The target is a bacterial heavy metal transport/detoxification protein.

Target sequence: MPSVTVKGMSCNHCKMSVTKAVAGVSGVKDVDVSLEKGEAAWTESAPVDVDAVKAAIRKAGFDVE

Starting antibody Fv, numbered sequentially along each chain: VH: QVQLVQSGAEVKKPGASVKVSCKASGYTFTSSFAHWVRQAPGQGLEWMGYIFLKGRVIKYHQNFKDRVTMTRDTSISTAYMELSRLRSDDTAVYYCARDNENLDDDSGLFYWGQGTTVTVSS VL: DIVMSQSPSSLSASVGDRVTITCKSSQSIYFSVSQKNHLAWYQQKPGKSPKLLIYWASTRESGVPDRFSGSGSGTDFTLTISSLQPEDFATYYCQQSLEGGTFGQGTKLEIK

All structures and outcomes described here were predicted by computation, and none was measured.

The first mutant, VH F52L in CDR-H2, greatly underperformed the starting design in silico. The phenylalanine had rested against target T19, A23 and V31, whereas the mutant could not be placed reliably on the target. A smaller side chain may have been unable to span that patch. The starting design remained the parent.

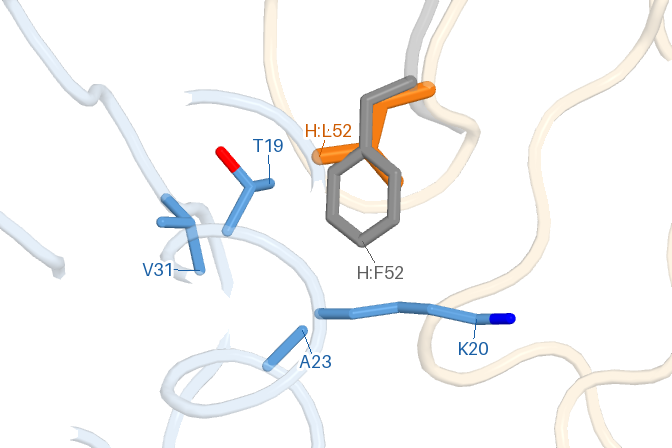
VH F52L, with the old side chain in gray, the new one in orange, and target T19, K20, A23 and V31 in blue. Throughout, dashed lines are the polar contacts of just the one model drawn; the text counts only contacts that most of the models share.

VH D104I, in CDR-H3, was predicted to boost binding. Aspartate had only grazed target S17 and K20, while isoleucine packed against K20 and A21. A hydrophobic side chain probably suited the lysine's aliphatic stem and the alanine's methyl group on this helix. Although VH D105 lost its contact with target H13, the mutant became the parent.

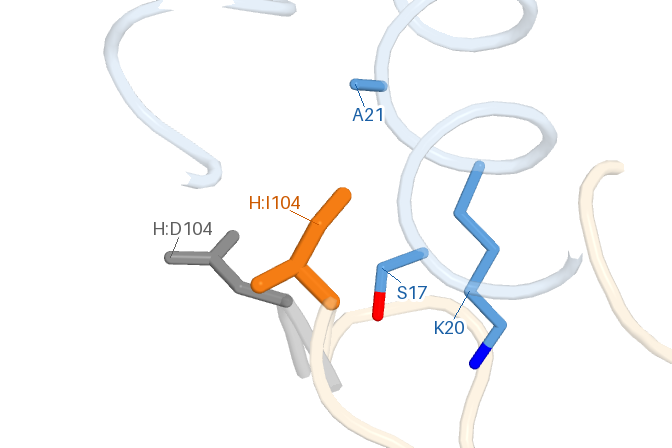
VH D104I beside target S17, K20 and A21.

With VH G55N in CDR-H2, predicted binding was far weaker. Glycine had lain at the edge of target D30 and V31, between two VH residues that made backbone hydrogen bonds to V31. No dependable model of the mutant complex emerged, but this turn may have needed glycine's small size or backbone freedom. Glycine stayed.

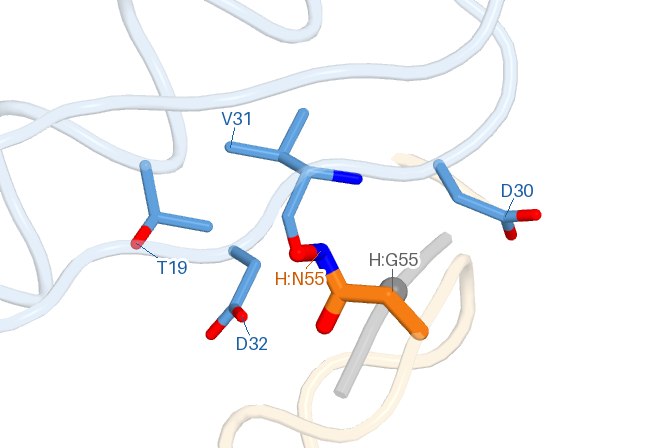
VH G55N near target T19, D30, V31 and D32.

The CDR-L1 substitution VL S32Y left predicted binding about the same. Serine had made no consistent target contact, and even the much larger tyrosine merely brushed target G8 and S10, suggesting a peripheral position. Elsewhere, VH F52 gained contact with target K20. The parent was retained.

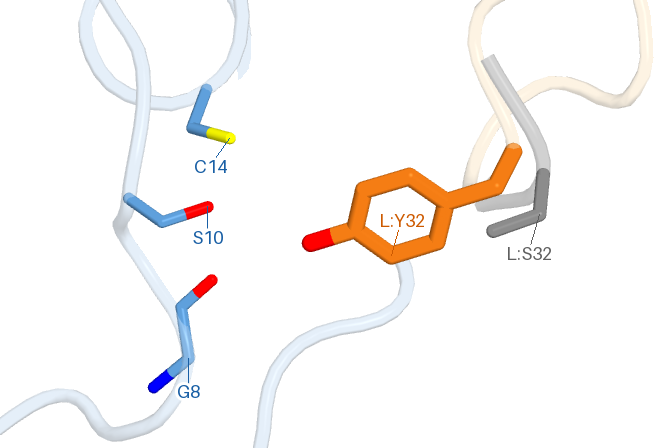
VL S32Y with target G8, S10 and C14.

VL F31P, in the same loop, performed on a par with the parent in silico and was not adopted. Proline gave up the ring's packing against target C11, H13 and C14, and VL V33 lost touch with target G61. New contacts from VH D105 and VL S34 to target H13 may have compensated.

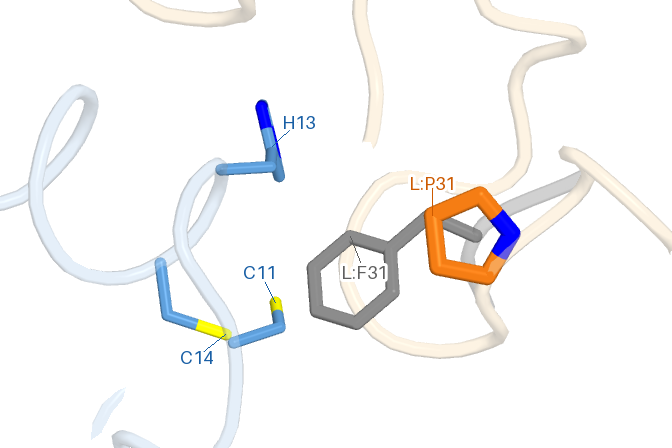
VL F31P beside target C11, H13 and C14.

Also in CDR-L1, VL V33W was expected to hurt binding. Valine had contacted G61 and F62 in a target loop, but tryptophan kept only G61. The bulky indole probably fitted that spot less well, and valine stayed.

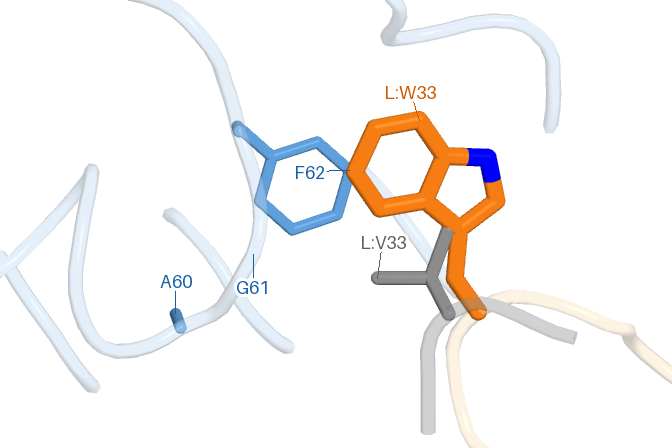
VL V33W near target A60, G61 and F62.

A mutant combining VH S31I in CDR-H1 with VH G55I in CDR-H2 was expected to be a much weaker binder. Both isoleucines turned glancing contacts into packing, I31 against target A23 and G24, and I55 against target D30 and V31. New hydrogen bonds also reached target H13. However, VH K54 and R56 lost their backbone hydrogen bonds to target V31. Disrupted pairing with that strand would fit the G55N result, though these two substitutions were not tested separately. Neither was kept.

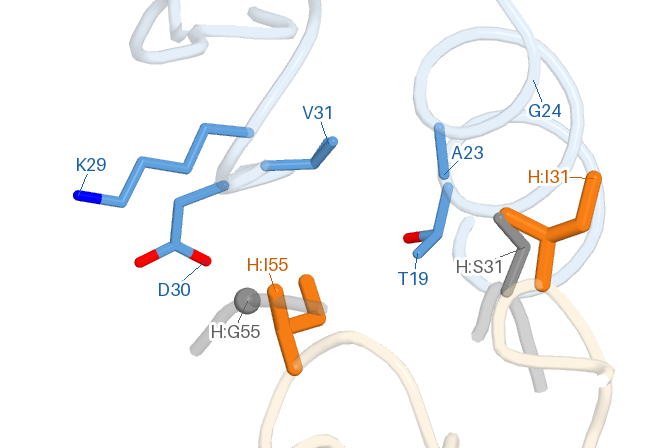
VH S31I and G55I with target A23, G24, D30 and V31.

VL H38V, in CDR-L1, outperformed the parent in silico by a wide margin and replaced it. Both side chains packed against target H13, so the visible differences lay elsewhere. VL S97 gained a backbone hydrogen bond to H13, while VL L98 stopped packing against it. VH D106 formed a salt bridge with target K20, and VH F52 gained contact with target V31. The compact valine may have let H13, and the interface around it, settle more favorably.

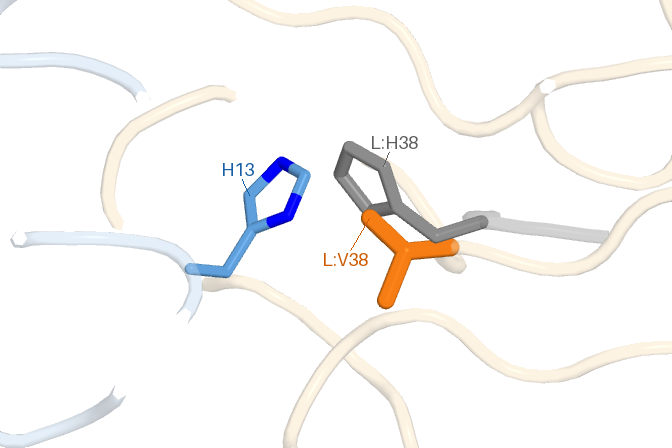
VL H38V beside target H13.

Predicted binding hardly moved with VH N100M in CDR-H3. Asparagine and methionine made the same backbone hydrogen bond to target K20, which probably explained why the side chain mattered little. The substitution was left out.

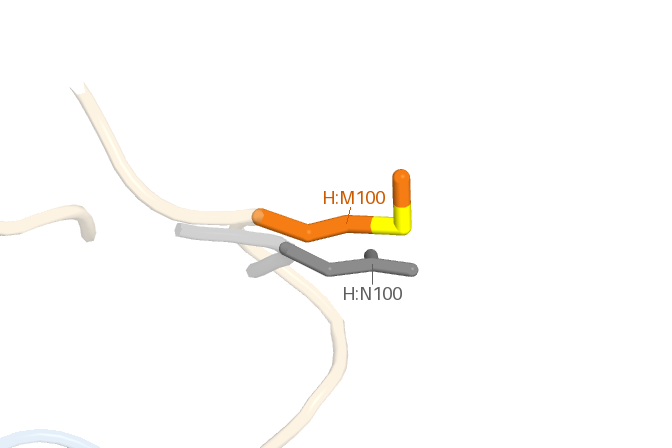
VH N100M, with no target residue close enough to be drawn.

VH F33M, in CDR-H1, was predicted to diminish binding sharply. Phenylalanine had covered target M16, T19 and K20, while methionine reached only M16. A flexible chain apparently could not replace a broad ring lying across the helix, even though VH R56 gained a salt bridge with target D32. Phenylalanine was retained.

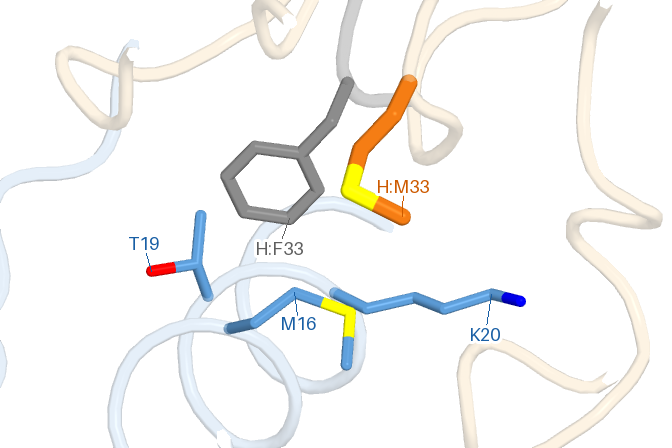
VH F33M against target M16, T19 and K20.

Together, VH H35A in CDR-H1 and VL S97Y in CDR-L3 underperformed the parent in silico and were discarded. Alanine lost the histidine's faint contact with target M16, and tyrosine preserved the serine's backbone hydrogen bond to target H13. These small changes did not explain the decline or show which substitution caused it.

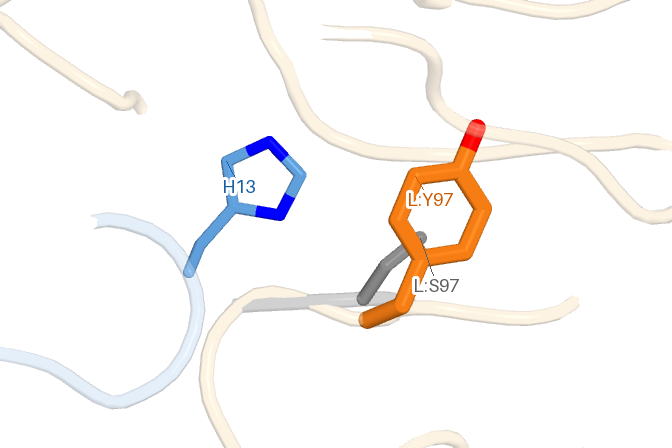
VL S97Y beside target H13.

The CDR-L1 substitution VL V33I was expected to neither help nor hurt. Isoleucine packed against target G61 and F62 just as valine had, so the site seemed to accept an extra carbon more readily than tryptophan's bulk. The parent was unchanged.

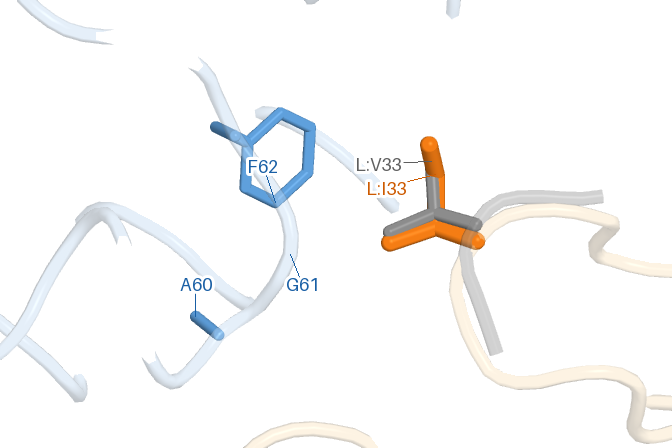
VL V33I near target A60, G61 and F62.

For VH K54Y in CDR-H2, predicted binding was much weaker. Lysine had packed against target K29 and hydrogen-bonded to the backbone of target A23 and V28. Tyrosine preserved only the backbone pairing with target V31, and VH F52 lost its own contact with V31. Lysine's flexible chain and amino group probably reached backbone carbonyls that a rigid ring could not. Lysine stayed.

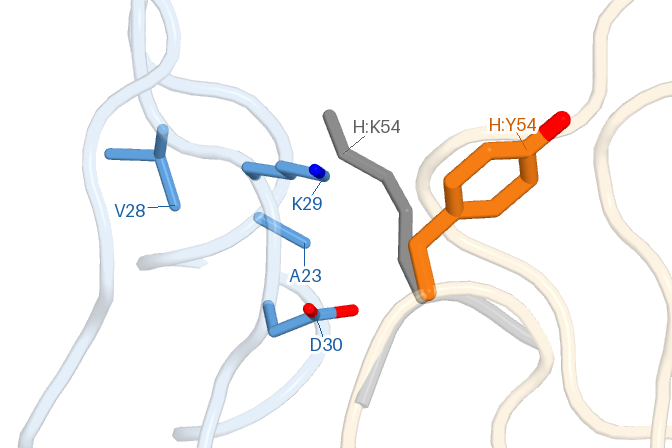
VH K54Y with target A23, V28, K29 and D30.

Pairing VH F52L in CDR-H2 with VH D106S in CDR-H3 was expected to hurt binding severely. Leucine held on to target T19 but lost K20, A23 and V31, while serine gave up the salt bridge to K20. VH I104 also shifted from target S17 and K20 to A60. F52L had already fared poorly alone, so the cost of D106S remained uncertain. Both were dropped.

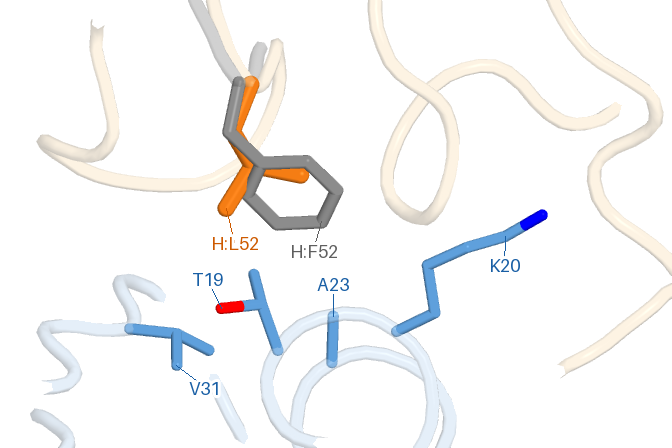
VH F52L in the double mutant, with target T19, K20, A23 and V31.

VH I104V, in CDR-H3, roughly matched the parent in silico. In this parent, isoleucine packed against target S17 and K20, whereas valine contacted S17 and A21. Either branched hydrophobic residue appeared adequate on this helix face, and isoleucine was carried forward.

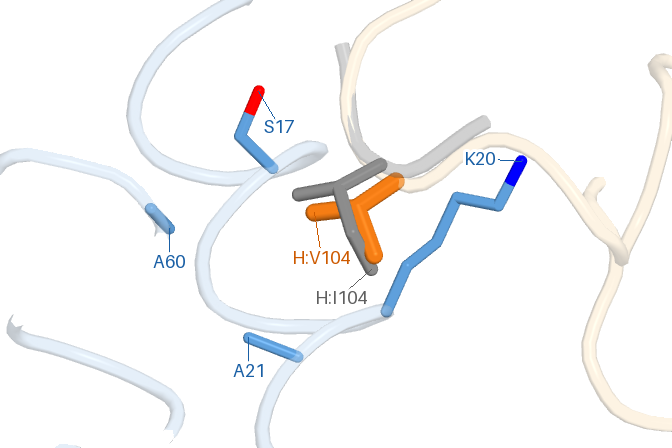
VH I104V near target S17, K20, A21 and A60.

The CDR-H2 mutant VH V57I was expected to be a far weaker binder. Isoleucine kept valine's contacts with target K15 and T19 but lost D32. VH R56 also lost its backbone pairing with target V31, and VH Y50 and VL E99 stopped packing against target N12 and C11, respectively. The added hydrophobic bulk may have pushed the loop away from the target strand. The parent stood.

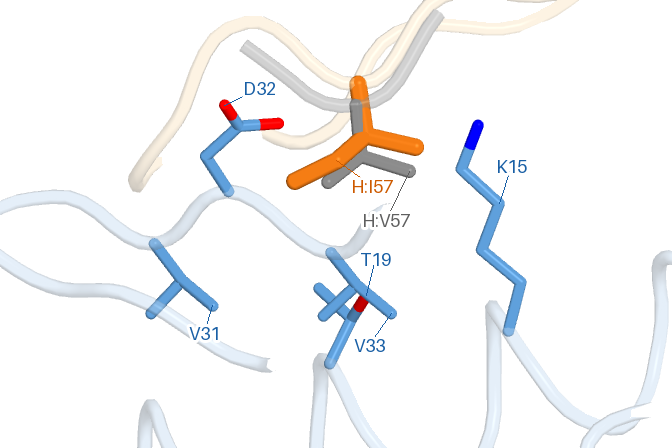
VH V57I with target K15, T19, V31 and D32.

VH V57D in CDR-H2, combined with VH F110H in CDR-H3, was predicted to boost binding. Aspartate gave up target T19 and D32 but kept packing against K15 and added a salt bridge to it, while VH R56 gained packing and a salt bridge with target D32. These charge pairs plausibly outweighed the loss of the VH D106 salt bridge to target K20 and of some packing by VH Y50 and F52. Neither residue at VH position 110 contacted the target consistently, but an indirect contribution could not be excluded. Both substitutions were kept.

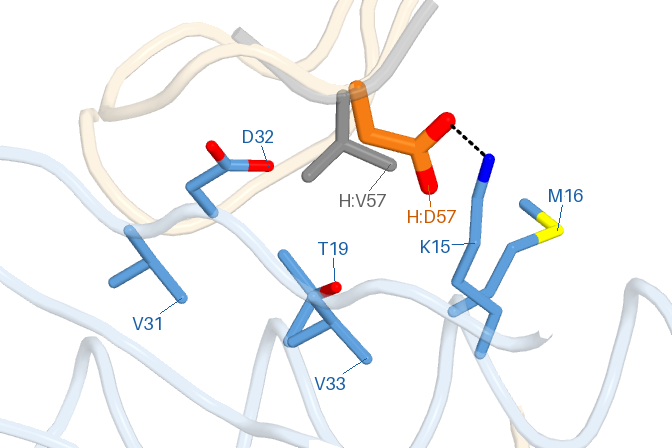
VH V57D near target K15, M16, T19, V31 and D32.

This mutant was the best overall. Carrying VH V57D, D104I and F110H with VL H38V, it far outperformed the starting design in silico, and its interface was modelled with confidence.

Final design: VH: QVQLVQSGAEVKKPGASVKVSCKASGYTFTSSFAHWVRQAPGQGLEWMGYIFLKGRDIKYHQNFKDRVTMTRDTSISTAYMELSRLRSDDTAVYYCARDNENLIDDSGLHYWGQGTTVTVSS VL: DIVMSQSPSSLSASVGDRVTITCKSSQSIYFSVSQKNVLAWYQQKPGKSPKLLIYWASTRESGVPDRFSGSGSGTDFTLTISSLQPEDFATYYCQQSLEGGTFGQGTKLEIK

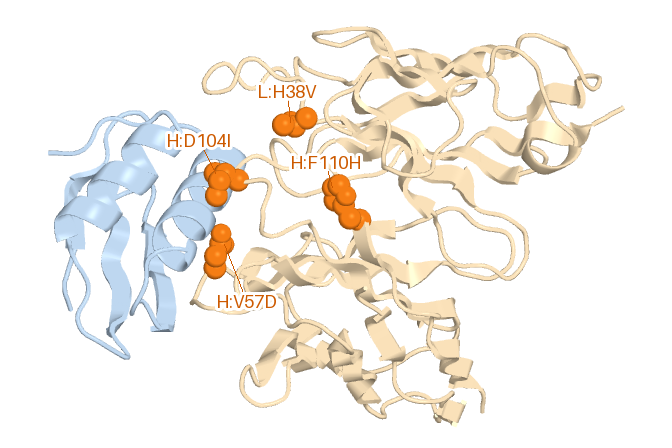
The final complex, with the target in pale blue, the binder in pale orange and the side chains that differ from the start as orange spheres.

Overall, the predictions favored a binder that covered the target helix around M16 to A23 with aromatic rings at VH 33 and 52 and a branched hydrophobic residue at VH 104. Along the neighboring target strand, they favored lysine at VH 54, glycine at VH 55 and intact backbone pairing with target V31. The best design also matched charges, with VH D57 and D99 facing target K15 and K20, and VH R56 and R72 facing target D32 and D30, although D57 was tested only alongside F110H. In VL, valine was preferred to histidine at position 38 beside target H13, and valine or isoleucine suited position 33. The predictions argued against replacing the rings at VH 33 and 52 with aliphatic chains, adding a side chain at VH 55, or placing tyrosine at VH 54, isoleucine at VH 57 or tryptophan at VL 33.